Our target is the putative catalytic core of a MazG-type NTP pyrophosphohydrolase from Lachnospiraceae. The site is a mostly helical surface edged by loops, where charged side chains mingle with nonpolar ones.

Here is the target: MDKKSQEFKNLIYDLANGSLDLEHFPVAESKYVENEYEEGKLCNRLYSEMRDAYDRICARLGKPDQEDRDVEIIIDSLLDIGKHFSMKMYDYGYFFASQN

And here is the starting binder, a nanobody: EVQLLESGGGEVQPGGSLRLSCAASGDKLISRHMSWYRQAPGKQREWVSEIKRVDRTKYAESVKGRFTISRDNAKNTLYLQMSSLRAEDTAVYYCAKVKVTEQKGEVDHWGQGTLVTVKP

The two are predicted to dock like this:
């Protein structure tokens, strides 16, 4: 697969982000790209802390079993920003590694 | 692009059990409100179960105590464990990613469906 293609970048992102079920979508690249949300890794801890904070906010808003639209937008926007920068950083890494 | 792929459907005797799986790519299920729906021949698609971002679950009255929704975040997979199956559970079952709204949820992505048949 072309390592500059959007398809390849999506694959690497999905592997690192834990967005791919390897039992149904096995890929060779999984032996080189770790899921950053595995137990014990930084992203796993940060995600857990985010969920705990979300629960506390909803409780304070009087919504203990509900979702808050504004907090959902905040979370989804930050996740989307992170994905965007990840794709840009891949492009820059590829470009500068190819400089000669 | 989000993709949802159901599996685990099949034929089963009344009283039997099946576990449906929904494999996802392109999005993390742990961060989403997910649901199972089903559609029997000649009927409208109906809501079966949901699991929210904080792992709160709800069930249609017709399946309470018999079905369990869950997910495995490490595998990015949603499950529906079905027990004590009845003829009226025969349907195509769909995995759904739900958009959060002030109203009841709007599905923004559907899986292809998996057929469950409970034999007489």
């Amino acid at each position: 697969m072309d390592k500059k293609s959007q398809e390849f970048k999506n694959l690497i992102y999905d592997l690192a982000n834990g967005s791919l079920d390897l039992e149904h979508f096995p890929v060779a690249e999984s032996k080189y790209v770790e899921n950053e949300y595995e137990e014990g890794k930084l992203c796993n801890r940060l995600y857990s802390e985010m969920r705990d904070a979300y629960d506390r906010i909803c409780a304070r808003l009087g919504k203990p079993d509900q979702e808050d639209r504004d907090v959902e937008i905040i979370i989804d926007s930050l996740l989307d920003i992170g994905k965007h920068f990840s794709m840009k950083m891949y492009d820059y890494g590829y470009f500068f590694a190819s400089q000669n | 692009e989000v993709q949802l792929l159901e599996s685990g459907g099949g034929e089963v005797q009344p009283g039997g059990s099946l576990r449906l799986s929904c494999a996802a790519s392109g999005d993390k299920l742990i961060s989403r409100h997910m649901s199972w729906y089903r559609q029997a021949p000649g009927k409208q698609r109906e809501w079966v179960s949901e699991i929210k971002r904080v792992d709160r679950t709800k069930y249609a009255e017709s399946v309470k105590g018999r079905f369990t929704i869950s997910r495995d975040n490490a595998k990015n997979t949603l499950y529906l464990q079905m027990s004590s199956l009845r003829a009226e559970d025969t349907a195509v079952y769909y995995c759904a990613k739900v958009k959060v709204t002030e109203q009841k949820g709007e599905v923004d992505h559907w899986g292809q469906g998996t057929l469950v048949t409970v034999k007489p």

Every structure and every effect on binding comes from computed models, with nothing measured. We compare each candidate with the parent, the best design so far. Changes are always in the binder, and the partners I name are the target's.

We begin with lysine 52 to arginine in CDR2 and valine 100 to isoleucine in CDR3. The old residues rest against Glu67 and Glu72, respectively. The pair is predicted to be harmless, and the parent stays. Both contacts survive, and Arg52 adds a salt bridge to Glu67 without evident benefit.

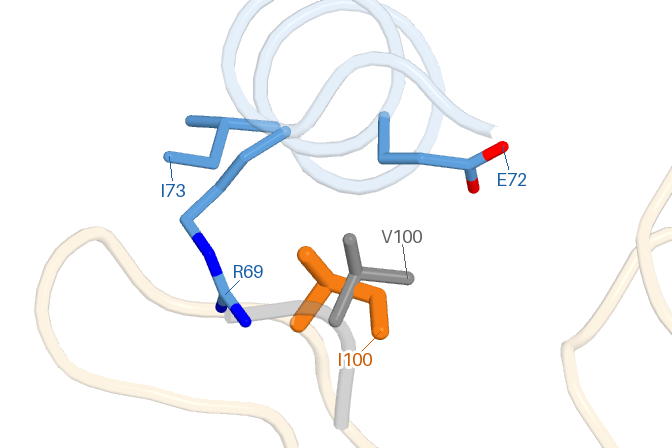
Valine 100 to isoleucine is overlaid near Arg69, Glu72 and Ile73, with the old side chain gray, the new one orange and the target's residues blue. Only one of the repeated predictions is pictured each time, with dashes for its possible hydrogen bonds; only those that persist from model to model count as bonds in the text.

Now take aspartate 55 to serine, arginine 56 to leucine and threonine 101 to isoleucine. The aspartate pairs with Arg51, the arginine lies against Asp65, and the threonine grazes Arg69. This candidate is predicted to diminish binding. It cannot be placed reliably, so blaming the lost charge pair is only a guess.

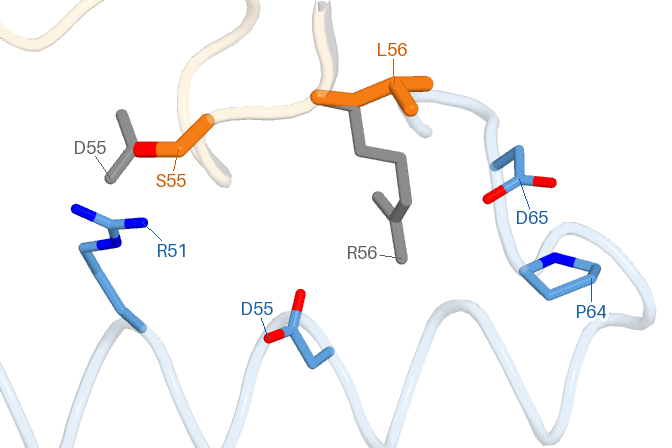
Arginine 56 to leucine and aspartate 55 to serine are laid onto the parent's pose, near the target's Arg51 and Asp65.

Next come lysine 28 to threonine, in CDR1, and valine 100 to threonine. Lys28 hydrogen-bonds to the backbone of Asn17 and touches Tyr37, while Val100 meets Glu72. The combination is predicted to be harmful. Its pose is uncertain, though position 100 may dislike trading a methyl for a hydroxyl.

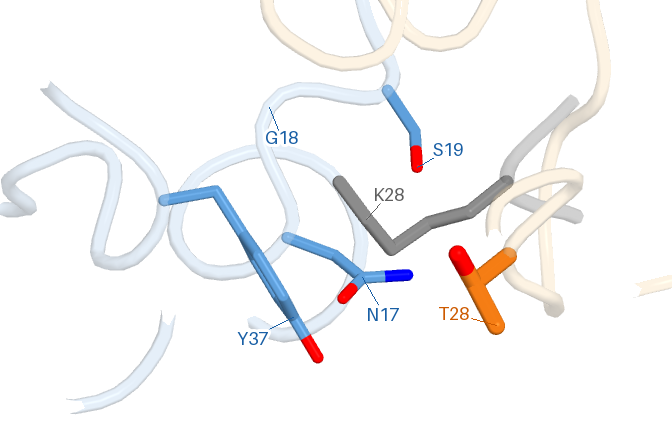
Lysine 28 to threonine appears beside the target's Asn17, Ser19 and Tyr37.

What about valine 100 to glutamine with threonine 101 to asparagine, beside Glu72 and Arg69? They are predicted to diminish binding. No dependable pose emerges, but again a polar group replaces valine's hydrocarbon, which may matter.

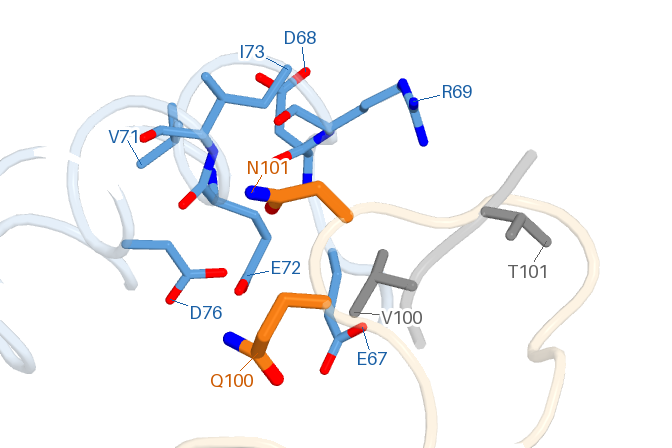
Valine 100 to glutamine and threonine 101 to asparagine are laid onto the parent's pose, near the target's Arg69 and Glu72.

Another candidate joins glycine 26 to valine with arginine 56 to phenylalanine. Gly26, in CDR1, just reaches Asp14 and Lys83, and Arg56 meets Asp65. These changes are predicted to be harmful. The placement is unclear, and contacts offer no explanation.

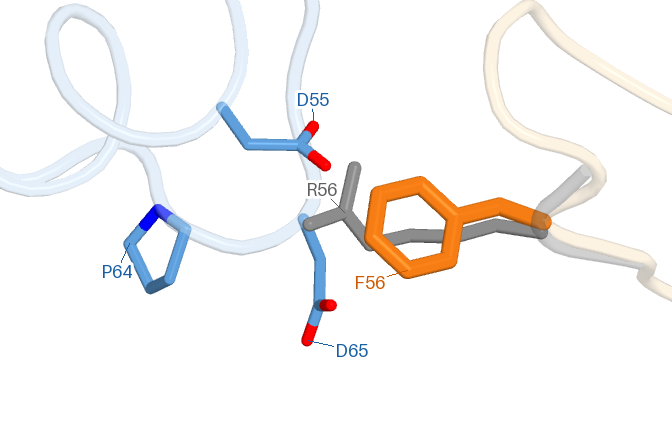
Arginine 56 to phenylalanine is laid onto the parent's pose, by the target's Asp55 and Asp65.

Within CDR1, we have aspartate 27 to phenylalanine and lysine 28 to threonine. Asp27 brushes Ser19, and Lys28 contacts Asn17 and Tyr37. Binding is predicted to diminish. Without a trustworthy pose, we cannot say why.

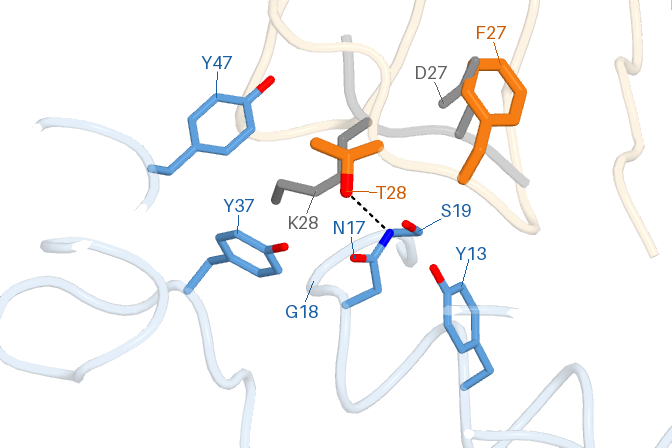
Lysine 28 to threonine and aspartate 27 to phenylalanine appear with the target's Asn17, Ser19 and Tyr37.

Consider arginine 56 to tyrosine and valine 100 to leucine, at the Asp65 and Glu72 contacts. They are predicted to be harmless, so the starting design remains the parent. Tyr56 touches Asp65 and Gln66, Leu100 touches Glu67 and Glu72, and the binder's Lys52 gains bonds to Asp65. Leucine may be tolerated because it keeps position 100 nonpolar.

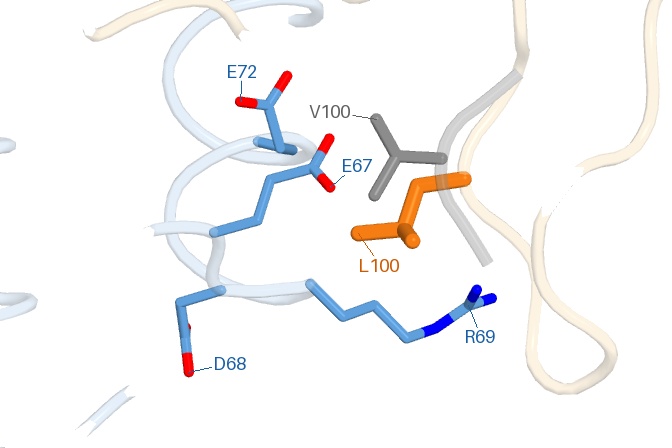
Valine 100 to leucine is shown with the target's Glu67 and Glu72.

Then there is arginine 32 to histidine with arginine 56 to asparagine. Arg32, in CDR1, forms a salt bridge with Asp76, and Arg56 leans on Asp65. This pair is predicted to be harmful. The pose is unresolved, but a short, mostly neutral histidine would probably struggle to keep that bridge.

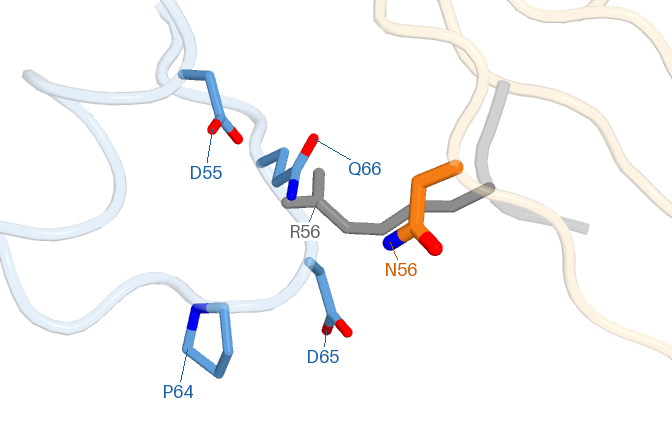
Arginine 56 to asparagine is shown near the target's Asp65 and Gln66.

Our next candidate carries serine 31 to methionine and arginine 56 to tyrosine. Ser31, in CDR1, scarcely reaches Tyr47 and Leu79, while Arg56 meets Asp65. The changes are predicted to boost binding, and both enter the new parent. Met31 settles against Tyr47, and Tyr56 keeps the Asp65 contact. A longer nonpolar side chain plausibly covers the target's aromatic ring better, although methionine is never tried alone.

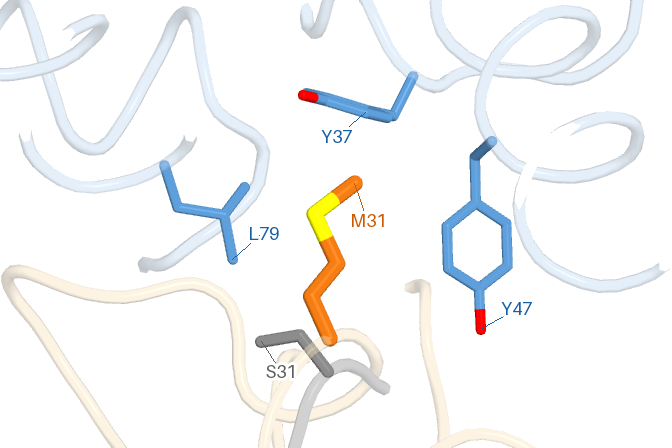
Serine 31 to methionine appears among the target's Tyr37, Tyr47 and Leu79.

On this parent, take lysine 28 to methionine and arginine 32 to methionine. Lys28 hydrogen-bonds to the backbones of Asn17 and Gly18, and Arg32 now bridges Asp76 and Asp80 while touching Leu79. The result is predicted to be very harmful. There is no reliable pose, but methionine cannot make salt bridges, a likely cost beside those aspartates.

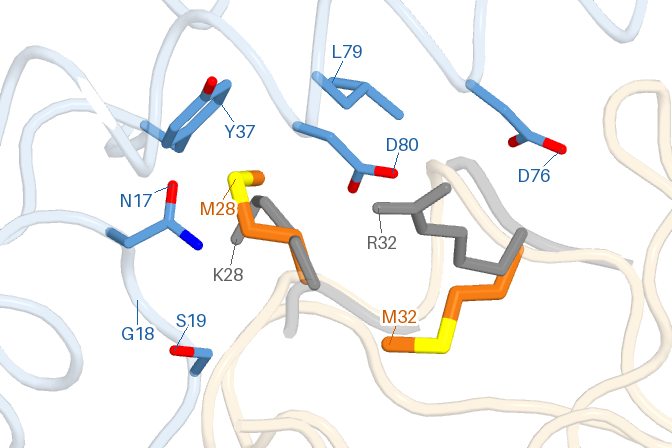
Lysine 28 to methionine and arginine 32 to methionine are laid onto the parent's pose, near the target's Asn17, Asp76 and Asp80.

In CDR2, we turn to arginine 53 to glutamine and tyrosine 56 to lysine. Arg53 pairs with Glu72 and Asp76 and touches Ile75, while Tyr56 meets Asp65. This candidate is predicted to be harmless, and the parent stays. Gln53 hydrogen-bonds to the backbone of Glu72, and Lys56 forms a salt bridge with Asp65. Perhaps the old bridges are dispensable, or perhaps the new bonds compensate.

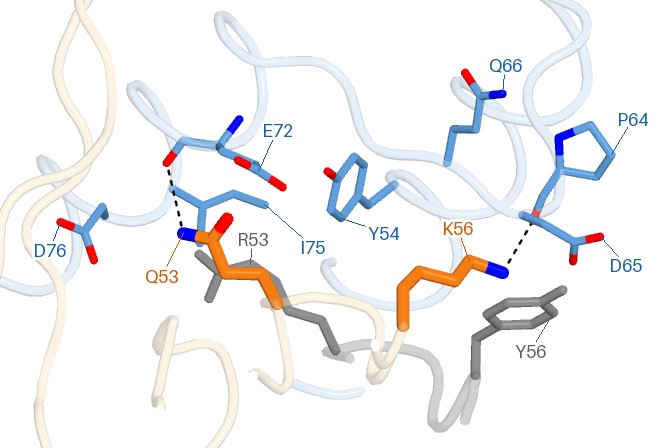
Arginine 53 to glutamine and tyrosine 56 to lysine appear with the target's Asp65, Glu72 and Asp76.

Now combine arginine 53 to isoleucine, lysine 99 to glycine and threonine 101 to proline. Arg53 bridges Glu72 and Asp76, Lys99 pairs with Asp80, and Thr101 skims Arg69 and Ile73. Binding is predicted to diminish sharply. The placement is uncertain, but glycine and proline could reshape CDR3 just as salt bridges disappear.

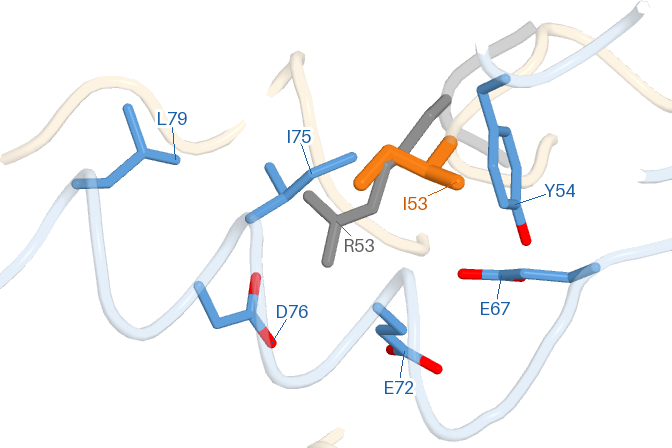
Arginine 53 to isoleucine is shown by the target's Tyr54, Glu72, Ile75 and Asp76.

Aspartate 55 to glycine and valine 100 to glutamate follow. The aspartate pairs with Arg51, and the valine sits against Arg69 and Glu72. Together they are predicted to be very harmful. No clear pose results, though the acidic surface around Glu72 could repel a glutamate.

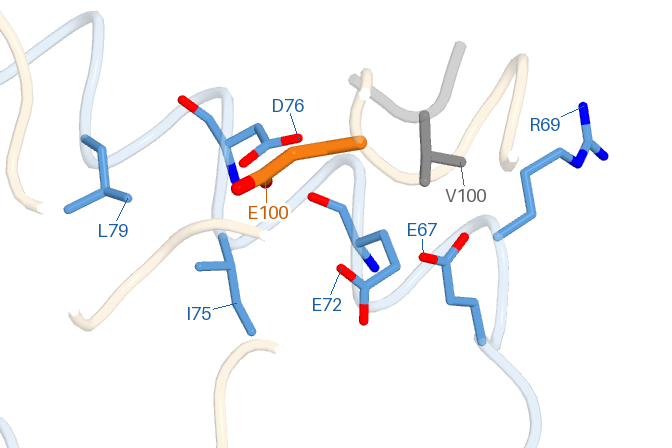
Valine 100 to glutamate is laid onto the parent's pose, near the target's Arg69, Glu72 and Asp76.

Next are lysine 28 to threonine, arginine 53 to leucine and valine 54 to phenylalanine. Lys28 contacts Asn17, Gly18 and Tyr37, Arg53 bridges Glu72 and Asp76, and Val54 touches the target's Tyr54. This candidate is predicted to boost binding greatly and becomes the parent. Thr28 touches Asn17 and hydrogen-bonds to Ser19. Leu53 lies against Tyr54, Glu72 and Ile75, while Phe54 nestles among Tyr47, Met50, Arg51, Tyr54 and Ile75. The pose shifts, giving up the salt bridges from the binder's Asp55 and Lys99. Burying this largely nonpolar patch probably outweighs those losses, though no single change can take the credit.

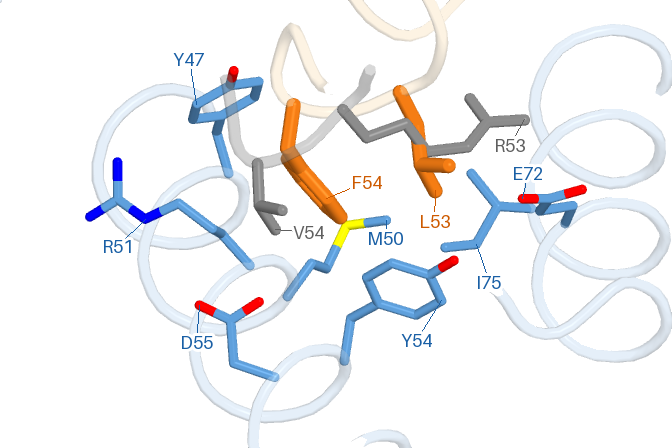
Arginine 53 to leucine and valine 54 to phenylalanine appear with the target's Tyr47, Met50, Tyr54 and Ile75.

From here, consider isoleucine 30 to tryptophan and valine 100 to arginine. Ile30, in CDR1, rests on Tyr37 and Tyr47, and Val100 on Glu72, Ile73 and Asp76. The pair is predicted to diminish binding greatly. Yet Trp30 keeps both tyrosines and bonds to Asn17's backbone, and Arg100 bridges Glu72 and Asp76. The added bulk may disturb neighbors, since the binder's Thr28 leaves Asn17 and its Arg32 loses a hydrogen bond to Asp76's backbone.

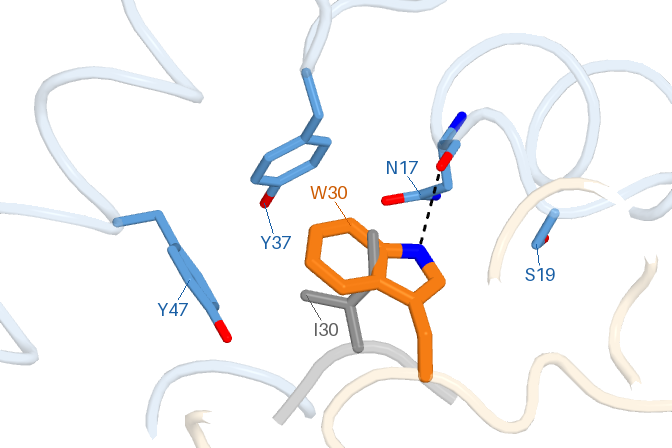
Isoleucine 30 to tryptophan is shown beside the target's Asn17, Tyr37 and Tyr47.

In CDR3, we have threonine 101 to proline and glutamate 102 to arginine. Thr101's backbone hydrogen-bonds to Arg69, and Glu102 brushes Ile73. These changes are predicted to be very harmful. Both new residues bond to Arg69 through their backbones, but the binder's Thr28 loses its bond to Ser19 and its His33 leaves Glu72. A stiffer, more positive loop might unsettle CDR1, though the contacts hardly explain so large an effect.

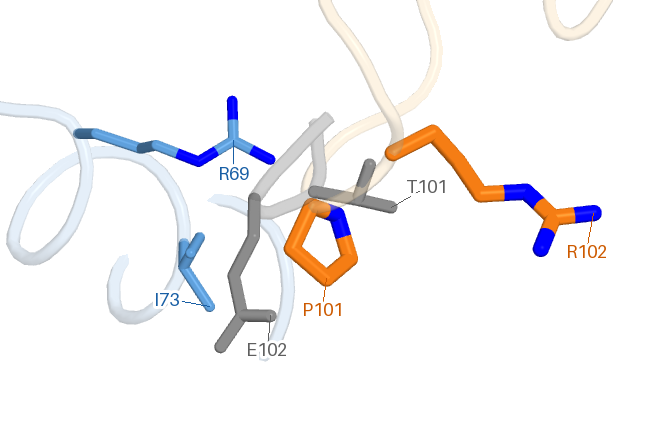
Threonine 101 to proline and glutamate 102 to arginine appear near the target's Arg69 and Ile73.

Back in CDR2, take lysine 52 to arginine and tyrosine 56 to arginine. Lys52 pairs with Glu67 and Glu72, while Tyr56 touches Tyr54 and Gln66 and hydrogen-bonds to the target's Asp55. This candidate is predicted to be helpful, and both changes are kept. Arg52 retains the Glu67 bridge, despite sitting near the positive Arg69. Arg56 lies against Tyr54 and Glu67 and forms a salt bridge with the target's Asp55, a charge match that may explain the gain.

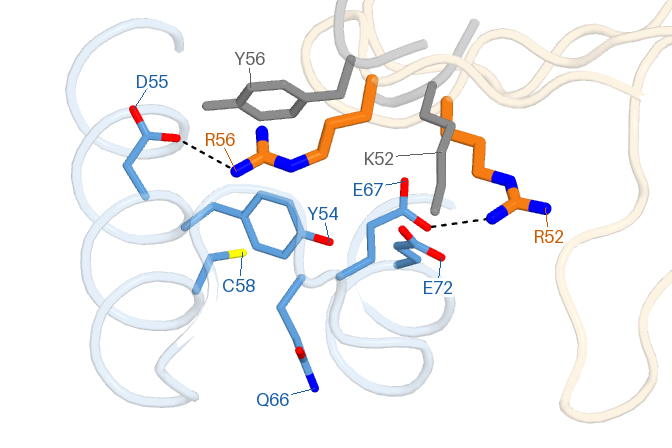
Tyrosine 56 to arginine and lysine 52 to arginine appear with the target's Tyr54, Asp55 and Glu67.

That gives the best design overall, with a confidently modelled interface and far better predicted binding than the start: EVQLLESGGGEVQPGGSLRLSCAASGDTLIMRHMSWYRQAPGKQREWVSEIRLFDRTKYAESVKGRFTISRDNAKNTLYLQMSSLRAEDTAVYYCAKVKVTEQKGEVDHWGQGTLVTVKP

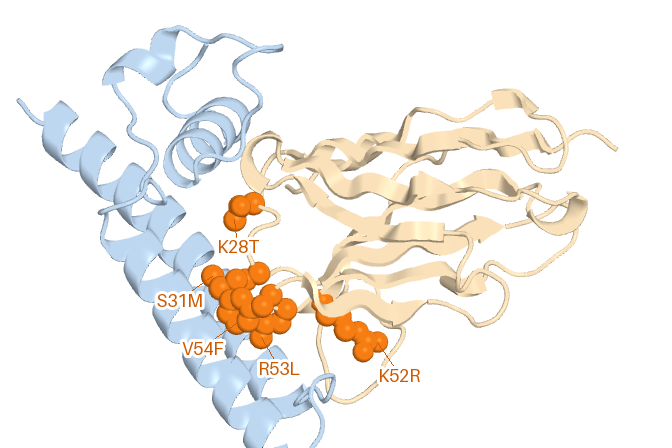
The whole complex shows the target in pale blue and the binder in pale orange, with side chains that differ from the start as orange spheres.

So what does this target want? Bearing in mind that the changes always come in groups, the predictions favor nonpolar side chains at binder positions 31, 53 and 54, here methionine, leucine and phenylalanine, over the target's Tyr47, Met50, Tyr54 and Ile75, with the binder's Ile30 alongside. Around that patch they favor positive charges facing acids: Arg32 toward Asp76 and Asp80, Arg52 toward Glu67, and Arg56 toward the target's Asp55. At position 100 they favor valine or a similar aliphatic residue, despite its acidic surroundings. They disfavor candidates that remove Arg32, put a polar or charged side chain at 100, enlarge Ile30 to tryptophan, or replace Thr101, especially with proline.